The target is an MmcQ/YjbR family DNA-binding protein from Vibrionaceae.

Target sequence: MCDEESRVIRNEYIDYLLAKPCCEDSFPFGPEAHVFKVFNKMFALIGYRNEQLSITLKAAPEDVTFLTEEFTSIERGYHMNKKHWITITPSSDITVSMIEAWIDDSYSLVTSKLTKLEKSQIKK

Starting minibinder sequence: GVSEKEVESMRKLIKPLSKIVRTLDEYADNAPLLRFAVTFAADKLESDPEKAKEILERFFEVAERDLKYAFKSLSEEDLEEVIRKLQ

Every structure and binding effect described here is a computational prediction rather than a measurement.

## Trial 1: F40W

What does F40W do to target engagement? It is predicted to strengthen it. Phe40, on the binder's second helix, rests against the target's His79. Tryptophan keeps that contact and also reaches target Phe29 and Glu32, while binder Asp43 gains a hydrogen bond to the same histidine. The larger ring probably covers surface that phenylalanine cannot span. This variant becomes the parent sequence, on which further substitutions are made.

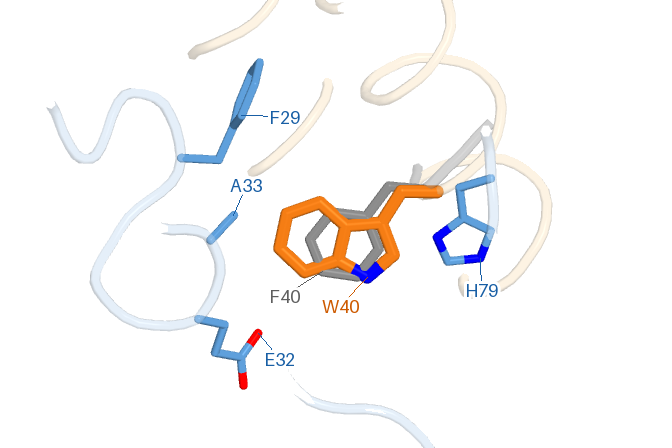
F40W, with the old side chain in gray, the new one in orange, and target Phe29, Glu32, Ala33 and His79 in blue. Each close-up shows one of several predicted models, with close polar atoms joined by dashes; the text goes by what most predictions agree on, which may be fewer bonds.

## Trial 2: D29E, F36W, A37L

Can you tell how binding shifts, if at all, with D29E, F36W and A37L? It shifts sharply downward in the prediction. In the parent sequence, Asp29 forms a salt bridge with target Lys113, Phe36 nestles among target Phe29, Ala33, Leu45, His79 and Met80, and binder Ala37 meets target Phe29. All three side chains grow, so crowding is plausible, but the variant cannot be placed reliably enough to tell.

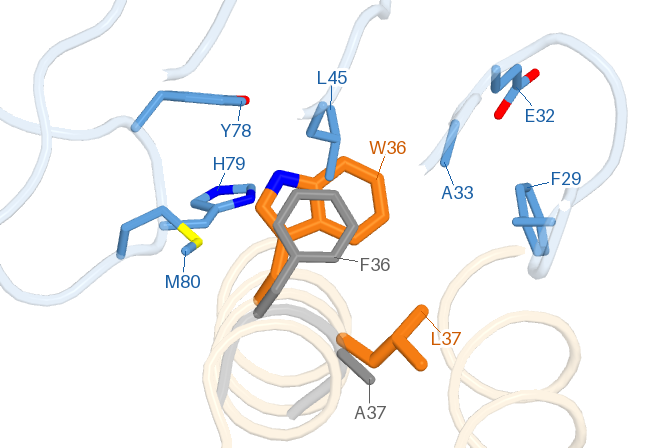
F36W and A37L near target Phe29, Leu45, His79 and Met80.

## Trial 3: L33I, F36Y, D66H

If the parent sequence acquires L33I, F36Y and D66H, which way does binding move? Far downward, the prediction says. Binder Ile33 keeps leucine's partners, but Tyr36 loses target Phe29 and Ala33, perhaps because its hydroxyl suits that nonpolar site poorly. On the third helix, His66 gives up aspartate's salt bridge to target Lys37 and hydrogen bond to target Asn40. Binder Asp29 also loses its salt bridge, so several causes are possible.

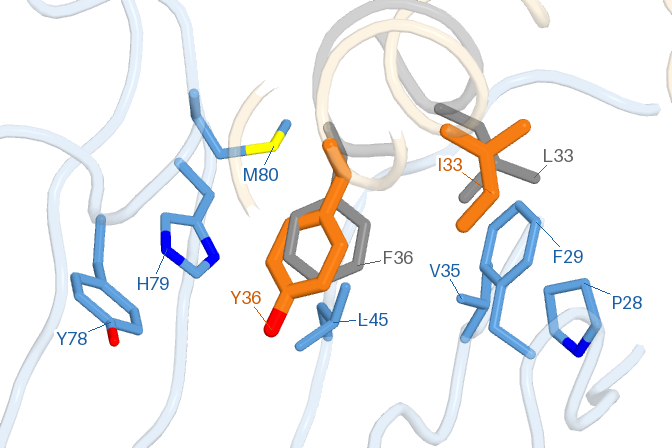
F36Y and L33I beside target Pro28, Phe29, Val35, Leu45 and Met80.

## Trial 4: F36P, F59L, R65P

What should we expect from F36P, F59L and R65P relative to the parent sequence? Severely impaired binding is predicted. Beforehand, binder Phe36 fills a largely hydrophobic site, Phe59 grazes target Phe29, and binder Arg65 lies near the like charge of target Lys37. Afterward, no dependable bound arrangement emerges. Proline lacks the backbone hydrogen a helix needs, so these substitutions may distort both the second and third helices.

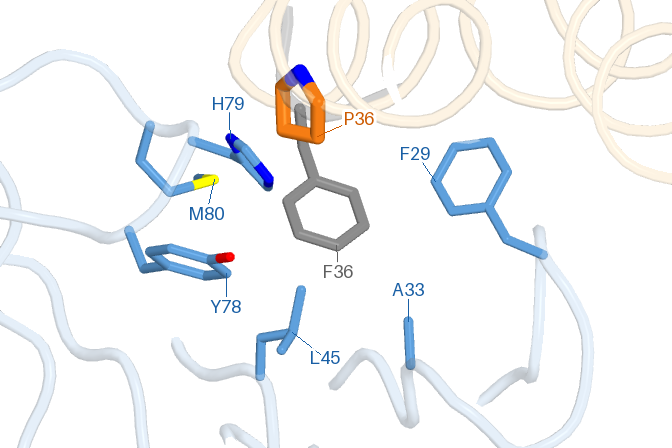
F36P among target Phe29, Ala33, Leu45, His79 and Met80.

## Trial 5: N30S, P32S, T39D

Is binding lost with N30S, P32S and T39D? No, predicted binding improves. Binder Asn30 only brushes the target, whereas Ser30 hydrogen-bonds to the backbone of target Asn40. Binder Ser32 gives up most of proline's packing against target Trp85, and binder Asp39 lies against target His79 as threonine does. The new hydrogen bond may help, though the trial cannot apportion credit. All three substitutions enter the parent sequence.

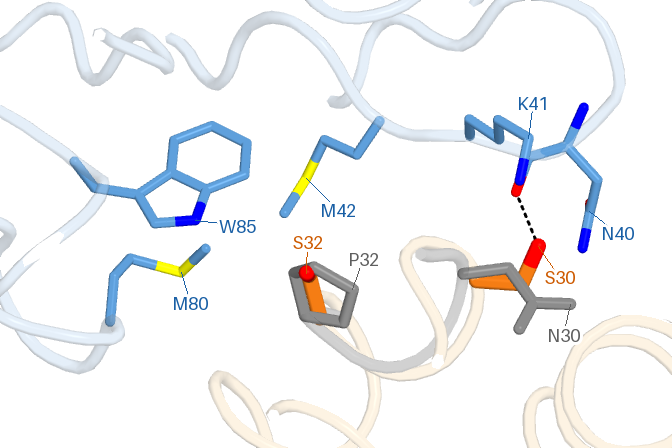
P32S and N30S with target Asn40, Lys41, Met42, Met80 and Trp85.

## Trial 6: F36W, W40H, D66H

What follows for target engagement from F36W, W40H and D66H? Much weaker engagement is expected. Binder Trp36 broadens its contacts, and His40 trades packing on target Phe29 and Glu32 for hydrogen bonds to Glu32 and His79. However, the salt bridges from binder positions 29 and 66 disappear, along with Ser30's hydrogen bond. Gains in one region apparently fail to repay losses elsewhere.

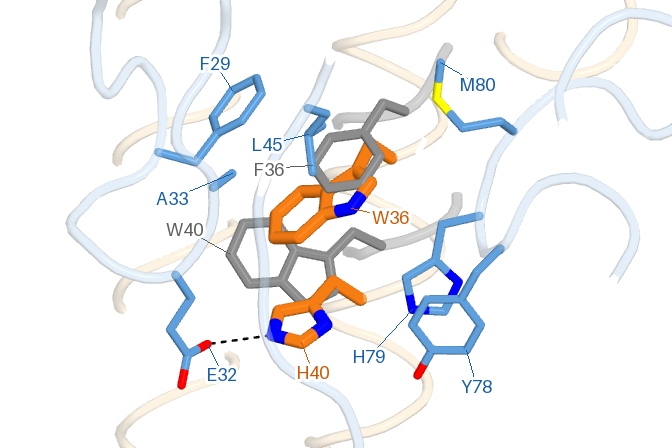
F36W and W40H near target Phe29, Glu32, Leu45 and His79.

## Trial 7: S30M

How does binding shift, if at all, with S30M? Computed binding drops steeply. Methionine lies against target Asn40 and Lys41, but has no hydroxyl to renew serine's hydrogen bond to the target backbone. Binder Asp66 also loses its bond to target Asn40, and binder Arg65 comes close to the positive target Lys37. This lone substitution suggests that position 30 needs a small polar side chain.

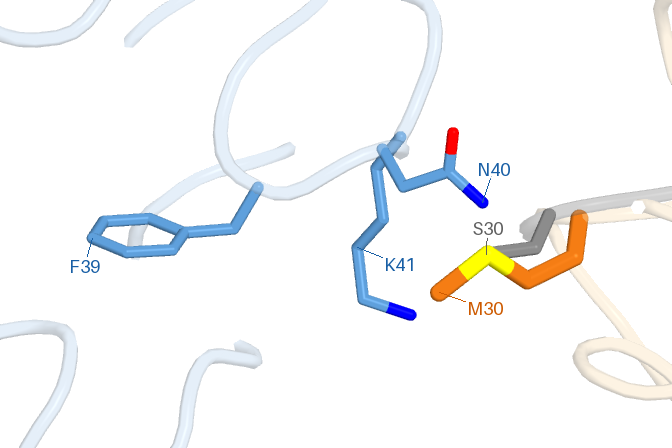
S30M beside target Phe39, Asn40 and Lys41.

## Trial 8: R58L, R65D, D66N

Suppose the parent sequence takes on R58L, R65D and D66N: where does binding go? Downward, by prediction. On the third helix, Leu58 preserves arginine's packing against target Phe29. Binder Asp65 loses arginine's hold on target Asn40, and binder Asn66 offers target Lys37 only a hydrogen bond in place of a salt bridge. A weakened polar network is a reasonable explanation.

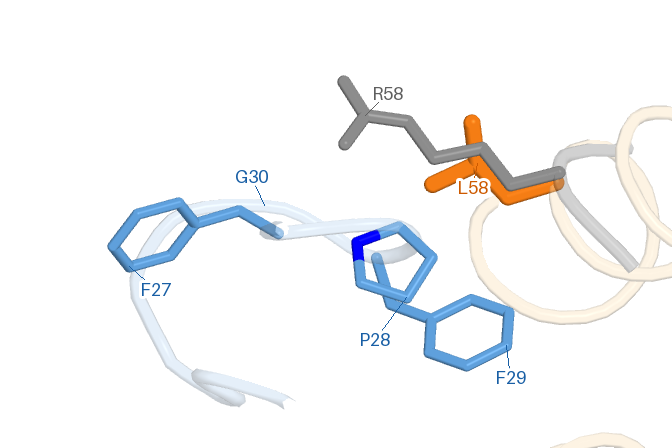
R58L with target Phe27, Pro28, Phe29 and Gly30.

## Trial 9: W40Y, R65N, Y69N

How should a variant with W40Y, R65N and Y69N compare with the parent sequence? It is predicted to bind far less well. Binder Tyr40 hydrogen-bonds to target Glu32 and still meets His79, but lacks tryptophan's contact with target Phe29. The asparagines at binder positions 65 and 69 both let go of target Asn40, probably being too short to reach it. Both helices therefore surrender contacts.

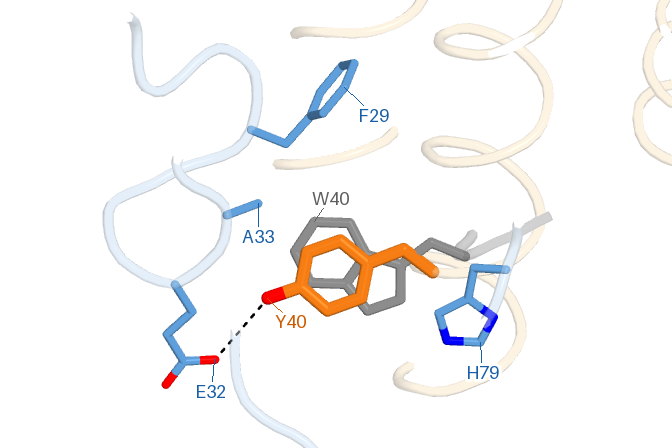
W40Y near target Phe29, Glu32, Ala33 and His79.

## Trial 10: D66Q

Is binding lost with D66Q? Yes, predicted binding declines. Glutamine retains the hydrogen bond to target Asn40 but, being neutral, cannot form aspartate's salt bridge with target Lys37. Binder Ser30 loses its hydrogen bond too. The likely lesson is that hydrogen bonding alone does not replace the negative charge here.

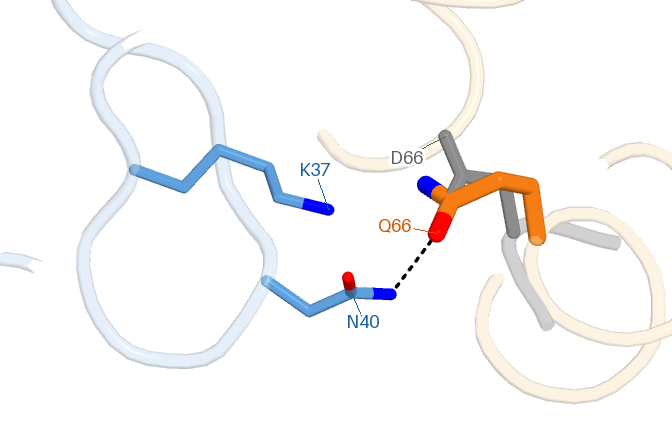
D66Q beside target Lys37 and Asn40.

## Trial 11: S30N, L33A, Y69N

What do S30N, L33A and Y69N mean for target engagement? Weaker engagement is predicted. Binder Leu33 touches target Phe29, Val35 and Met42, while alanine reaches only Phe29, probably leaving hydrophobic space unfilled. Binder Asn30 and Asn69 merely skim target Asn40, which loses its hydrogen bonds from binder positions 30, 65 and 66. Either kind of loss could contribute.

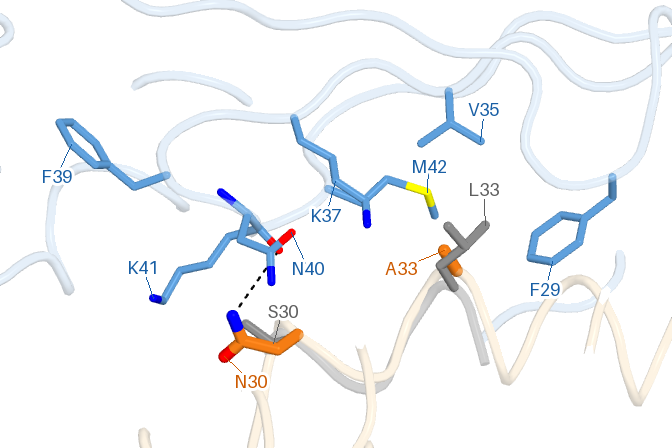
L33A and S30N among target Phe29, Val35, Asn40 and Met42.

## Trial 12: R35Y, D66E, Y69L

Can you say whether binding shifts with R35Y, D66E and Y69L? In the prediction it hardly moves. Binder Arg35 rests on target Asn81, and tyrosine extends that contact to His79 and Met80. Binder Glu66 keeps the salt bridge to target Lys37, and binder Leu69 still touches target Asn40, but that asparagine loses its hydrogen bonds from positions 30 and 66. Gains and losses may cancel, and the parent sequence stays unchanged.

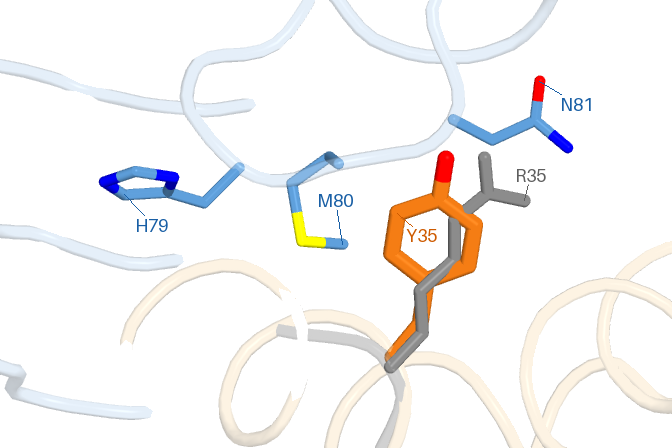
R35Y with target His79, Met80 and Asn81.

## Trial 13: R35Y

If the parent sequence acquires R35Y alone, which way does binding move? Upward, according to the prediction. Tyrosine again spreads across target His79, Met80 and Asn81, its flat ring plausibly fitting better than flexible arginine. Binder Asp25 gains a hydrogen bond to target Asn81, and the bonds to target Asn40 survive. This suggests that D66E and Y69L, singly or together, offset the benefit in the previous trial. R35Y is carried forward.

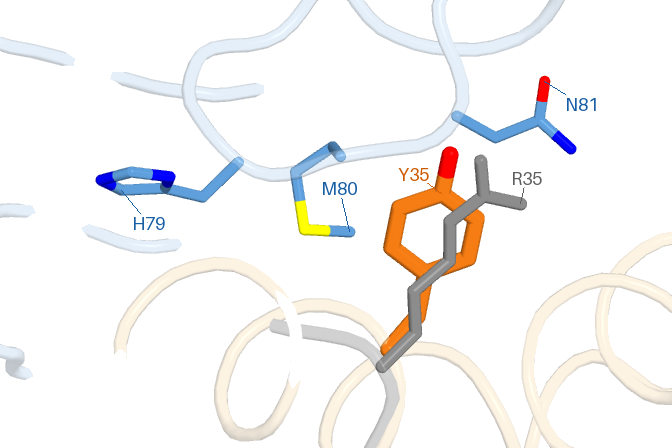
R35Y beside target His79, Met80 and Asn81.

## Trial 14: D25T, S30L, W40Q

What outcome do you expect for D25T, S30L and W40Q against the parent sequence? Computed binding is greatly impaired. The substitutions remove the side chains that hydrogen-bond to target Asn81 and the Asn40 backbone, along with the ring spanning target Phe29, Glu32 and His79. The variant's placement is too uncertain to show what the new residues do.

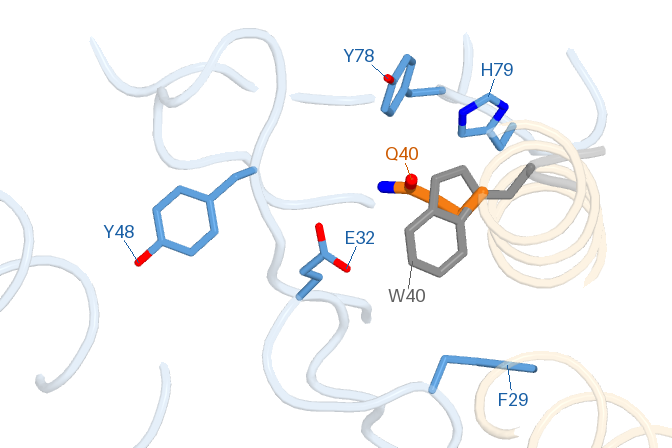
W40Q, laid onto the parent sequence's pose, near target Phe29, Glu32, Tyr48, Tyr78 and His79.

## Trial 15: S32Q, Y35H, R58E

Is binding lost with S32Q, Y35H and R58E? Yes, a large decline is predicted. Binder Gln32 still meets target Trp85, but binder His35 no longer reaches target His79. Binder Glu58 stays against target Phe29 yet cannot donate arginine's hydrogen bond to the backbone of target Pro28. Binder Asp25 and Asp29 also lose polar contacts, so the disturbance seems to spread beyond the substituted sites.

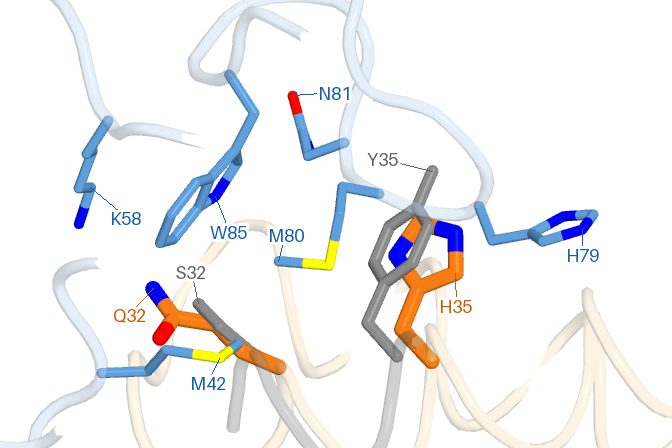
Y35H and S32Q near target His79, Met80, Asn81 and Trp85.

## Trial 16: Y69F

What consequence does Y69F have for target engagement? Essentially none is predicted. Phenylalanine leans on target Asn40 just as tyrosine does, suggesting that the hydroxyl adds little at this third-helix position. The parent sequence keeps Tyr69.

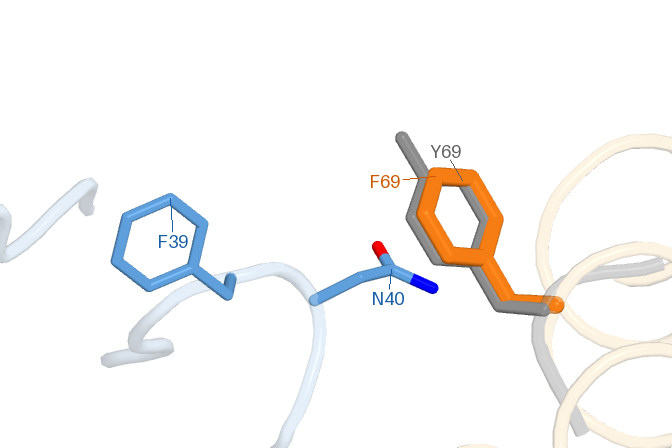
Y69F beside target Phe39 and Asn40.

## Trial 17: Y35I, K51F, D66G

How, if at all, does binding shift with Y35I, K51F and D66G? It shifts far downward in the prediction. Of tyrosine's partners, binder Ile35 retains only target Met80. Binder Phe51 and Gly66 make no lasting target contact, forfeiting salt bridges to target Glu32 and Lys37, respectively. Glycine may also loosen the third helix, though these effects cannot be separated.

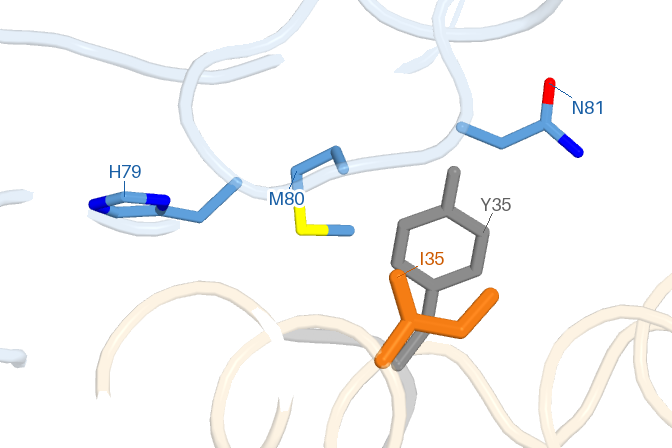
Y35I with target His79, Met80 and Asn81.

## Trial 18: W40Q

Imagine the parent sequence with W40Q alone: which direction does binding take? The predicted direction is downward. Glutamine keeps contact with target His79 but loses Phe29 and Glu32, and binder Lys51 loses its salt bridge to that glutamate. As in the first trial, the breadth of tryptophan's ring seems to matter.

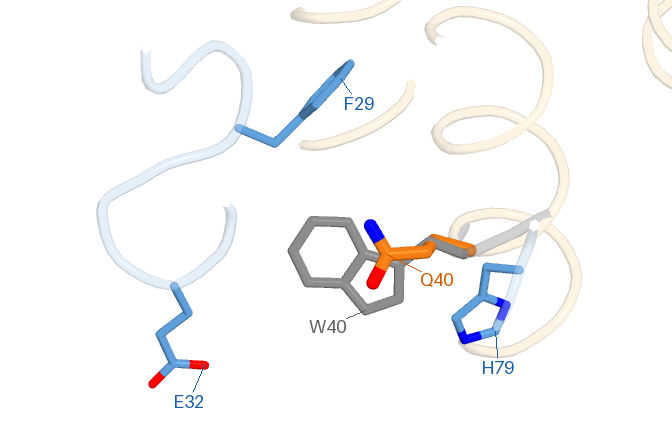
W40Q near target Phe29, Glu32 and His79.

## What the predictions favor

The best design comes from trial 13 and carries N30S, P32S, R35Y, T39D and F40W. It is predicted to bind far better than the start, with a confidently modelled interface.

Final sequence: GVSEKEVESMRKLIKPLSKIVRTLDEYADSASLLYFAVDWAADKLESDPEKAKEILERFFEVAERDLKYAFKSLSEEDLEEVIRKLQ

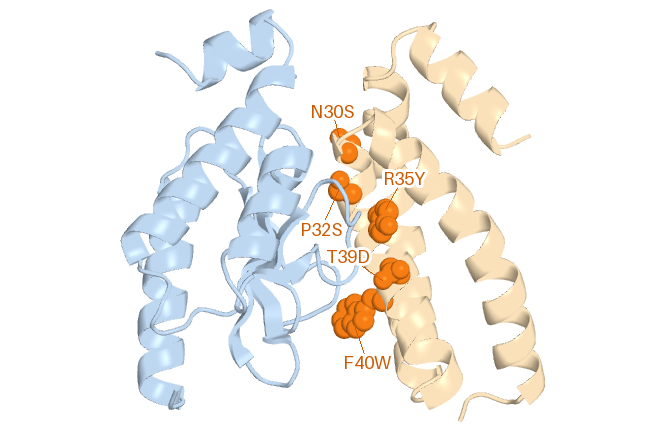
The whole final complex, with the target in pale blue, the binder in pale orange, and side chains that differ from the start as orange spheres.

On the binder's second helix, the predictions favor broad aromatic side chains: Trp40 across target Phe29, Glu32 and His79, and Tyr35 along target His79, Met80 and Asn81. They also favor a small hydrogen-bonding residue, serine, at position 30. Single substitutions support each choice. Binder Leu33 and Phe36 supply central hydrophobic packing and appear worth keeping, although they change only alongside other positions.

Around that packing, the favored design pairs binder Asp66 with target Lys37, binder Asp29 with target Lys58 and Lys113, and binder Lys51 with target Glu32. Of these, only Asp66 is tested alone. Binder Arg58 and Arg65 provide hydrogen bonds, while position 69 accepts tyrosine or phenylalanine.

The predictions argue against bulk at binder position 30, a smaller side chain at 40 and a neutral one at 66. Less directly, they discourage replacing Phe36 or introducing proline into the middle of the contacting helices.